# Side-chain swaps in an antibody against a DjlA domain protein

The target is a co-chaperone DjlA N-terminal domain-containing protein from Lachnospiraceae.

Target sequence: MFEQDYIMRVIKEMVRMLLKLLFHIDTESPTAEVLKGAEQKETLESLLDMVDDGNINEAENRVWELVSEKSPDALEVALLFYSCLNDKTDDFLAEHDFQREEIKEGLDRLVSEYGLGSLASVFLEDI

Starting antibody Fv, numbered sequentially along each chain: VH: QITLKESGPTLVKPTQTLTLTCTFSGFSMSTDPGGYSWIRQPPGKALEWLALILWDDSKLNNPSLKSRLTVTKDTSKNQVVLTMTNMDPVDTATYYCARSEYRVFFRYWGQGTLVTVSS VL: DIQMTQSPSSLSTSVGDRVTITCRASQGIAYFLAWYQQKPGKAPKLLIYEVSKLQSGVASRFSGSGSGTDFTFTISSLQPEDVATYFCQQSGSANPTFGQGTKLEIK

Predicted structure:
């Protein structure tokens, strides 16, 4: 109960701050086209379709293929992917061989791979 | 055409507080995400980022100057204001305002204003 | 703070020459790097963002490459109007930092 609420909030705030500080993206805007590129939009939509079909782990594996070159465009897609995945219920995640803790682990790995440790800690201290 | 213009005093005495205003034109601060920064350049030296305020009022200050800096904005006036306390001759520099739109790369700059700190 | 170290600090060369300026970050910044041109008495002008992406209206003789900690800025054929100081800037941390600059002159 408290553990689930806490980890969901940490994930949400971490993604929100990274998208805001790195990309000037407003994930709270109801009218925002969060992604500017047509290719990025198609990629994210494909990943989310996989998630909705229950292929969560396969979608995450594809995300990690995309971020292998450490491009900012791939990072943006990956952050949005984890944001959308965090909106799923615990029951949905569990039914498809996934746990909410794996979202946090994926985000921590993104931060490490992109060298963003100092930036990610800002939401815990000062913004 | 998007333009930025710094305004404020050009001469400040040691220990005084500096207040600079950046006025933007050619866009509305209230409608689009964006970042607004103050950046200074001492004569003949590297640029130094001072502070950032985002469209949602989130703020960051350069940690080396942290308690000396306050940044605010007034979206109705398209203005960003820097306040820097306890000025010292080492703070003599050209002060720029700048805007970032997509990622923290500064696409738009004001012309800058030289602020001299001396007796 | 991430330190950005540029090399060389100054460079004097001829019109038509290839110019190379390097920038090294004290820790990884992935692709969060930009290059600026600054002429005396003027504000910096953004030339290149995300290491290699050319800002709109910037001549194609300017280019950038690299990743992680080591980055290169190149002018393929120096023109008289390119006399300026050039700076790199990282945005991979909450505290953006700039290189000390490279002053480019024509012999």
């Amino acid at each position: 109960m408290f553990e689930q609420d806490y980890i969901m909030r940490v994930i949400k705030e971490m993604v929100r701050m990274l998208l805001k500080l790195l990309f000037h993206i407003d994930t709270e805007s109801p009218t925002a086209e969060v992604l500017k590129g047509a290719e990025q939009k198609e990629t994210l939509e494909s990943l989310l379709d996989m998630v909705d079909d229950g292929n969560i782990n396969e979608a995450e594996n594809r995300v990690w293929e995309l971020v292998s070159e450490k491009s900012p465009d791939a990072l943006e897609v990956a952050l949005l992917f984890y944001s959308c995945l965090n909106d799923k219920t615990d029951d949905f995640l569990a039914e498809h061989d996934f746990q909410r803790e794996e979202i946090k682990e994926g985000l921590d790995r993104l931060v490490s791979e992109y060298g963003l440790g100092s930036l990610a800690s800002v939401f815990l201290e000062d913004i | 055409q998007i333009t930025l213009k710094e305004s404020g005093p050009t001469l400040v005495k040691p220990t005084q507080t500096l207040t600079l205003t950046c006025t933007f034109s050619g866009f509305s601060m209230s409608t689009d995400p964006g970042g607004y920064s103050w950046i200074r350049q001492p004569p003949g030296k590297a640029l130094e980022w001072l502070a950032l305020i985002l469209w949602d009022d989130s703020k960051l200050n350069n940690p080396s100057l942290k308690s000396r800096l306050t940044v605010t904005k007034d979206t109705s006036k398209n203005q960003v204001v820097l306040t820097m306390t306890n000025m010292d001759p080492v703070d003599t520099a050209t002060y720029y305002c700048a805007r970032s739109e997509y990622r923290v790369f500064f696409r738009y700059w004001g012309q800058g204003t030289l602020v001299t700190v001396s007796s | 703070d991430i330190q950005m170290t540029q090399s060389p600090s100054s460079l004097s060369t001829s019109v038509g020459d290839r110019v190379t300026i390097t920038c090294r970050a004290s820790q990884g910044i992935a692709y969060f790097l930009a290059w600026y041109q600054q002429k005396p008495g003027k504000a910096p002008k953004l030339l290149i963002y995300e290491v290699s992406k050319l800002q709109s209206g910037v001549a194609s003789r300017f280019s950038g490459s690299g990743s992680g900690t080591d980055f290169t800025f190149t002018i393929s054929s120096l023109q008289p109007e390119d006399v300026a100081t050039y700076f790199c800037q990282q945005s991979g941390s909450a505290n953006p930092t700039f290189g000390q600059g490279t002053k480019l002159e024509i012999k």

All structures here are predicted, and every verdict on binding is computed from them, not measured.

## 1. What do H:S58R and L:G92F do?

On the antibody's heavy chain, H:Ser58 hydrogen-bonds to target Lys20, while on its light chain, L:Gly92 grazes Gly115 and Leu116 (target residues carry no prefix). This candidate scores far below the starting design. The model cannot place it reliably, so crowding by the larger side chains is only a guess.

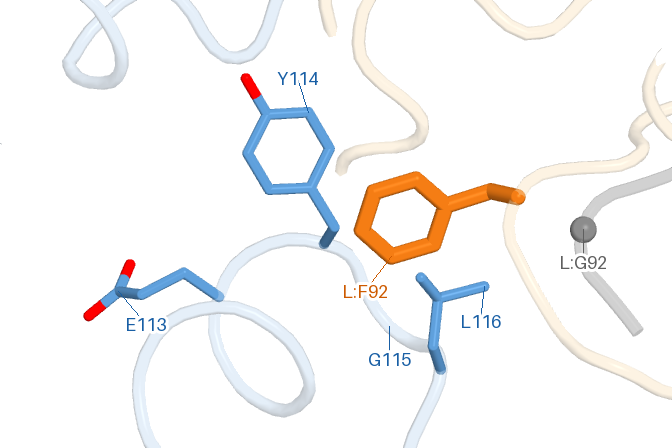
L:G92F near target Glu113 through Leu116, with the old residue in gray, the new one in orange and the target's residues in blue. The close-ups each come from a single predicted structure, whose polar contacts are dashed; some don't hold up in repeat predictions, and the text doesn't count them.

## 2. How do H:Y102A and L:S93G fare?

In the parent, meaning the best design so far, H:Tyr102 hydrogen-bonds to Glu76 and L:Ser93 brushes Ser118 and Leu119. Trimming both is predicted to diminish binding sharply, leaving no dependable structure. Alanine cannot replace the tyrosine's bond, which may contribute.

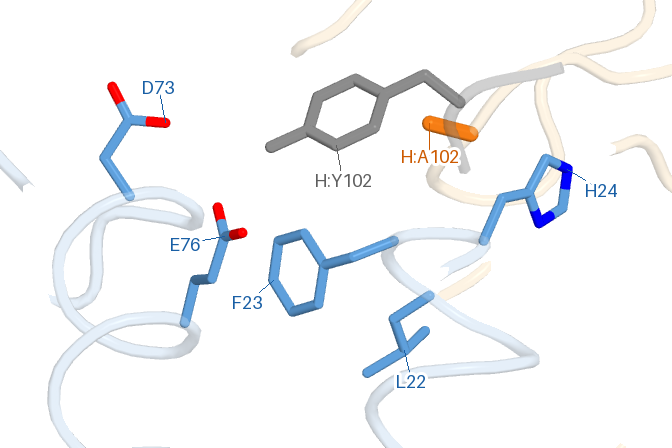
H:Y102A beside target Phe23, His24, Asp73 and Glu76.

## 3. What happens with L:S91Y and L:G92L?

These CDR-L3 neighbors make only faint contact, L:Ser91 with Leu22 and L:Gly92 with Gly115 and Leu116. The candidate is less likely to bind, by the model. Its placement is uncertain, but the loop may lack room for so much bulk.

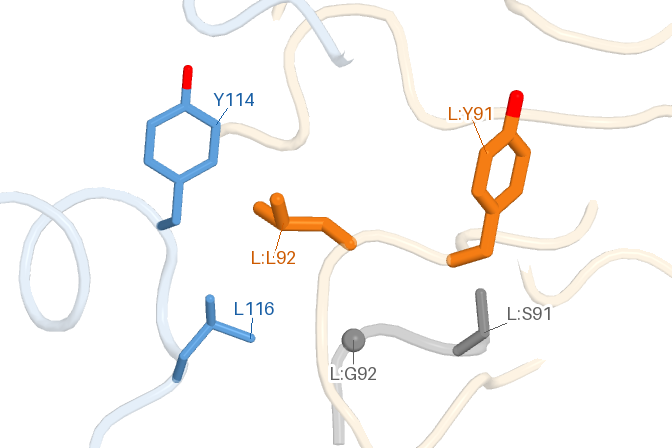
L:G92L and L:S91Y with target Tyr114 and Leu116.

## 4. Where do H:Y102N and L:S93W land?

The swaps replace H:Tyr102, the partner of Glu76, and L:Ser93, at the fringe of Ser118 and Leu119. The result scores well below the parent and has no trustworthy pose. Asparagine may be too short to reach Glu76, though the large tryptophan could also be responsible.

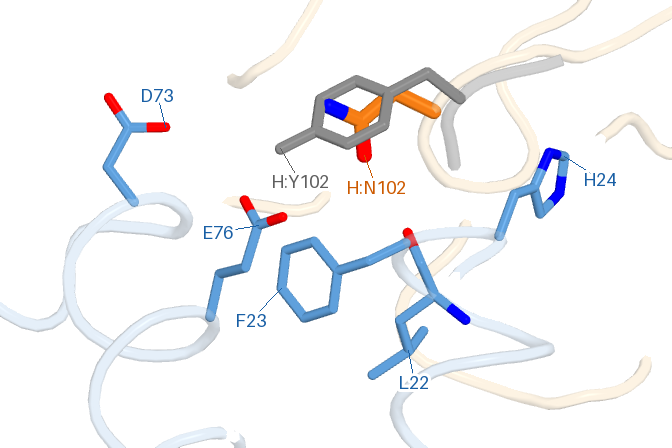
H:Y102N near target Phe23, His24, Asp73 and Glu76.

## 5. What comes of H:V104L and L:G28R?

H:Val104 lightly touches Leu21, Leu22 and His24, and L:Gly28 skims Gly115. Predicted binding diminishes steeply. Both residues grow, but without a reliable complex there are no contacts to explain the drop.

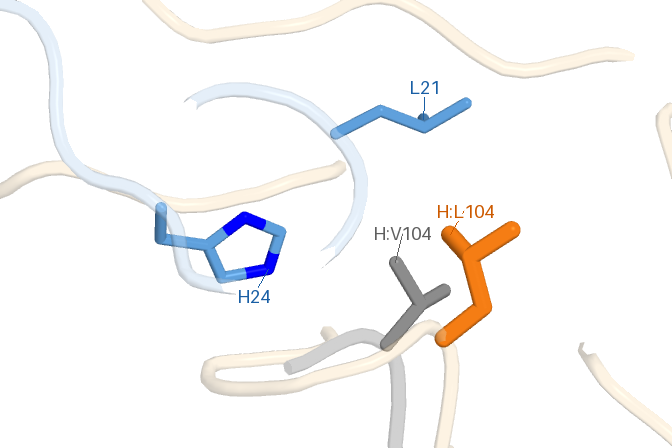
H:V104L alongside target Leu21 and His24.

## 6. How does the model treat H:W55N and L:S91V?

H:Trp55, in CDR-H2, lies against Lys20, His24, Ile25 and Asp26, while L:Ser91 just reaches Leu22. This pair scores below the parent. No clear binding mode emerges, perhaps because asparagine cannot cover the surface that a broad indole ring does.

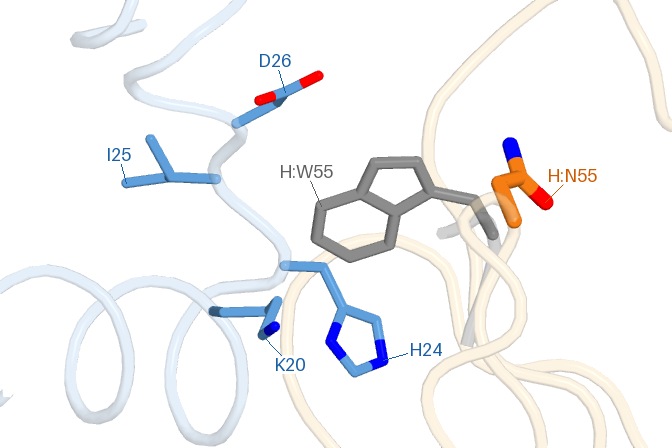
H:W55N, overlaid on the parent's pose, with target Lys20, His24, Ile25 and Asp26.

## 7. What about H:V104W with L:F32Y?

H:Val104 sits at the edge of Leu21, Leu22 and His24, and L:Phe32 rests on Phe23, Pro72 and Leu75. By the model, this candidate is far less likely to bind, and its pose is unresolved. Tryptophan may be too large, or the tyrosine's hydroxyl may sit poorly among nonpolar neighbors.

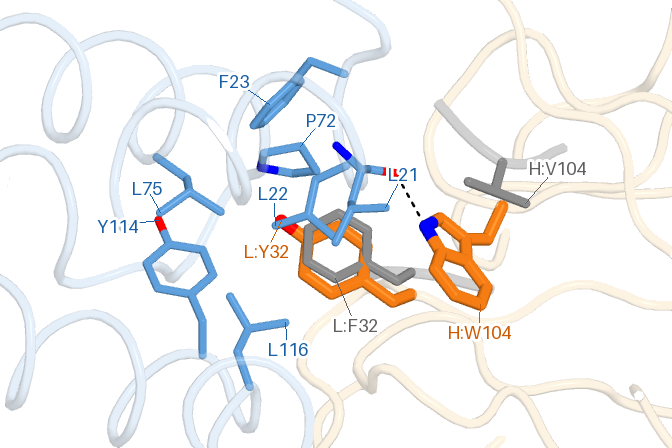
L:F32Y and H:V104W among target Leu21, Leu22, Phe23, Pro72 and Leu75.

## 8. What follows from H:S58T and L:F32L?

The outgoing residues are H:Ser58, bonded to Lys20, and L:Phe32, set against Phe23, Pro72 and Leu75. Together the swaps are predicted to boost binding, and this candidate becomes the parent.

H:Thr58 keeps a hydroxyl and the Lys20 bond. L:Leu32 only brushes Leu22, Tyr114 and Leu116, but neighboring L:Tyr31 trades Lys70 for packing against Leu75 and Tyr114. L:Glu50 no longer sits close to the similarly charged Asp73, though H:Arg103 loses its salt bridge to Glu76. The smaller leucine may let CDR-L1 settle more snugly, but neither swap is tested alone.

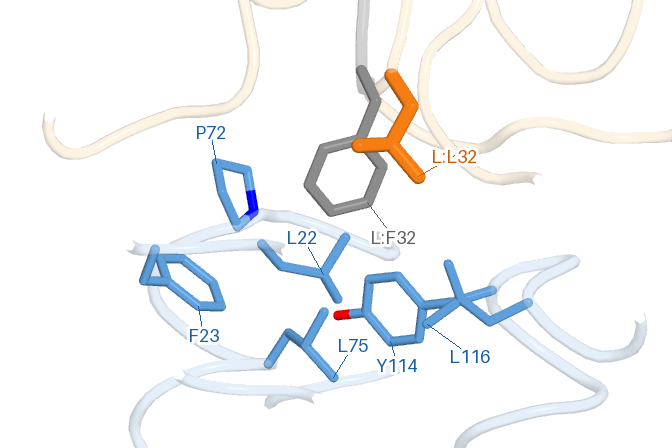
L:F32L with target Leu22, Phe23, Pro72, Leu75, Tyr114 and Leu116.

## 9. How do H:W55Q and H:V104M compare with the parent?

H:Trp55 still covers Lys20 and His24 through Asp26, and H:Val104 now presses against Leu22. The candidate scores far below the parent, with no credible pose. As with earlier swaps at these sites, losing the ring or outgrowing valine could be the cause.

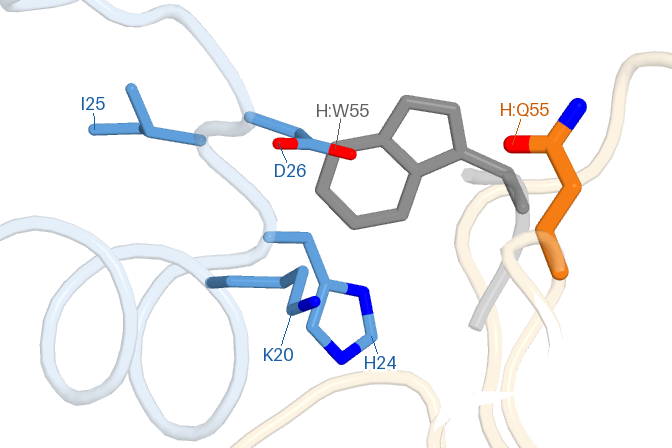
H:W55Q beside target Lys20, His24, Ile25 and Asp26.

## 10. What is the effect of H:E101Q and L:Y31F?

H:Glu101 grazes His24, while L:Tyr31 lies across Ser71, Pro72, Leu75 and Tyr114. These swaps are predicted to diminish binding.

L:Phe31 keeps all but the Ser71 contact. Backbone hydrogen bonds link H:Gln101 to His24 and H:Arg103 to Leu21, and L:Leu32 closes in on Leu22. However, H:Ser100 loses its bond to His24, H:Trp55 its packing with Asp26, and L:Glu50 its packing with Pro72. This mixed exchange does not clearly explain the result.

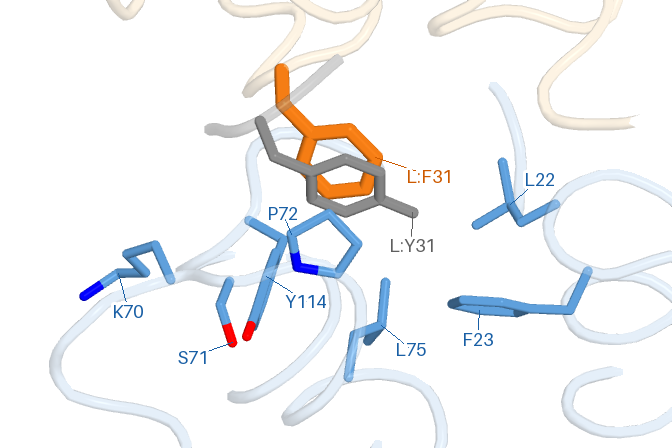
L:Y31F near target Ser71, Pro72, Leu75 and Tyr114.

## 11. Where do H:S30A and L:G92A leave the design?

H:Ser30 has no consistent contact with the target, and L:Gly92 skims Gly115, Leu116 and Leu119. The candidate is more likely to bind, by the model, so both alanines carry forward.

H:Ala30 stays off the interface, L:Ala92 adds a light touch on Tyr114, and H:Trp55 gives up its packing with Asp26. The contacts explain little, though a methyl group might steady CDR-L3 and fit where phenylalanine or leucine would crowd.

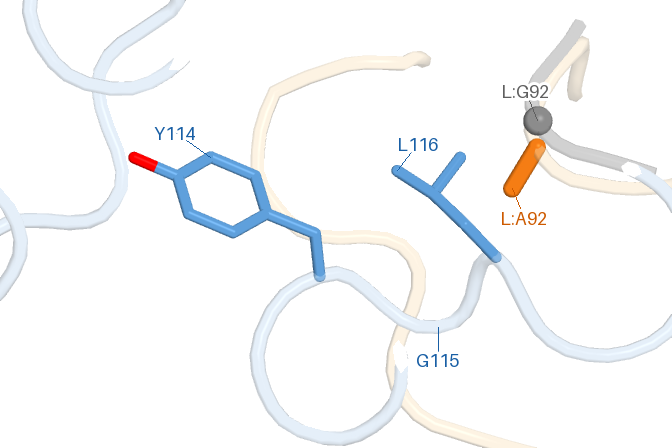
L:G92A next to target Tyr114, Gly115 and Leu116.

## 12. What do H:S100N and L:Q27Y do?

H:Ser100 now makes only slight contact with His24, and L:Gln27 hydrogen-bonds to the Gly115 backbone. The candidate scores about level with the parent, which stays.

H:Asn100 is no more engaged than serine. L:Tyr27 bonds to Ser112 and leans on Gly115, while H:Leu60 loses its packing with Leu21. The gains and losses plausibly cancel.

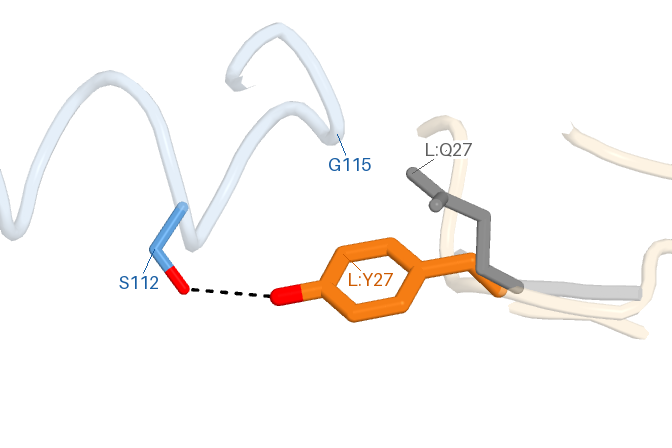
L:Q27Y with target Ser112 and Gly115.

## 13. How do H:D56S and H:T58I play out?

H:Asp56 packs against Lys20 and forms a salt bridge with it, despite the negative Asp26 nearby. H:Thr58 hydrogen-bonds to the same lysine and rests on Phe123. Replacing both is predicted to diminish binding greatly. The complex is too uncertain to read, but removing a charge and the threonine's hydroxyl probably loosens the hold on Lys20.

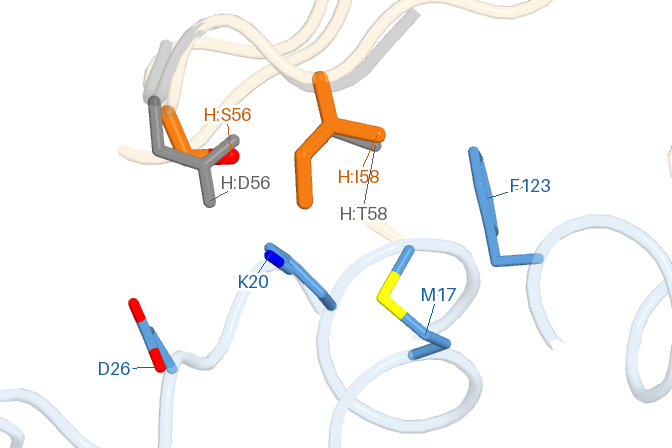
H:T58I and H:D56S, overlaid on the parent's pose, with target Met17, Lys20, Asp26 and Phe123.

## 14. What happens with H:S100K and H:F106L?

In CDR-H3, H:Ser100 just reaches His24, and H:Phe106 makes no lasting target contact. This candidate scores above the parent, and both swaps are kept.

H:Lys100 hydrogen-bonds to His24 and the Leu21 backbone, while H:Leu106 stays off the interface. Packing lapses between H:Trp55 and Ile25, H:Leu60 and Leu21, and H:Val104 and Leu22. Lysine's reach may allow bonding that serine and asparagine cannot manage, although H:Leu106 could contribute indirectly.

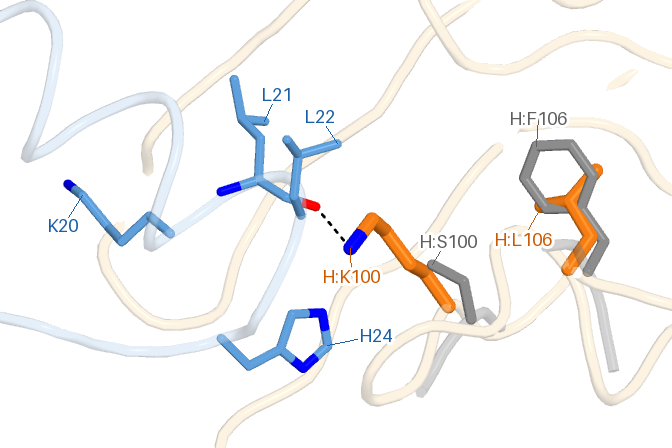
H:S100K and H:F106L with target Lys20, Leu21, Leu22 and His24.

## What does this target want from a binder?

The best design carries H:S30A, H:S58T, H:S100K, H:F106L, L:F32L and L:G92A. It scores far above the start, with a confidently predicted interface.

Its sequence: VH: QITLKESGPTLVKPTQTLTLTCTFSGFSMATDPGGYSWIRQPPGKALEWLALILWDDTKLNNPSLKSRLTVTKDTSKNQVVLTMTNMDPVDTATYYCARKEYRVFLRYWGQGTLVTVSS VL: DIQMTQSPSSLSTSVGDRVTITCRASQGIAYLLAWYQQKPGKAPKLLIYEVSKLQSGVASRFSGSGSGTDFTFTISSLQPEDVATYFCQQSASANPTFGQGTKLEIK

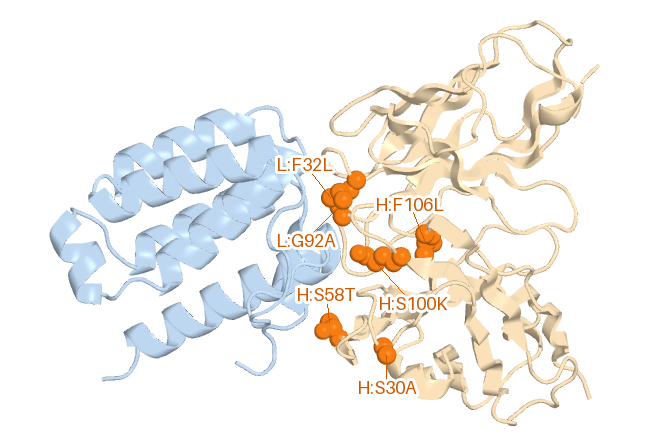
The final complex, with the target in pale blue, the binder in pale orange and side chains that differ from the start as orange spheres.

The predictions favor surrounding Lys20 with nonpolar surface from H:Leu54 and H:Trp55, a negative charge from H:Asp56 and a hydroxyl from H:Thr58. In CDR-H3 they favor long side chains with polar tips: H:Lys100 for Leu21 and His24, H:Tyr102 for Glu76 and H:Arg103 for Asp73, with the last two also covering Phe23.

On the light chain, the model prefers aromatic L:Tyr31 across Pro72, Leu75 and Tyr114, with leucine beside it at L:32. Small L:Ala30 meets Tyr114, and L:Ala94 joins H:Leu60 against Val122.

The predictions argue against enlarging H:Val104 or L:Ser91, going beyond alanine at L:92, removing the rings of H:Trp55 or H:Tyr102, and stripping Lys20 of its polar partners. Because every swap comes paired with another, each of these preferences remains an inference.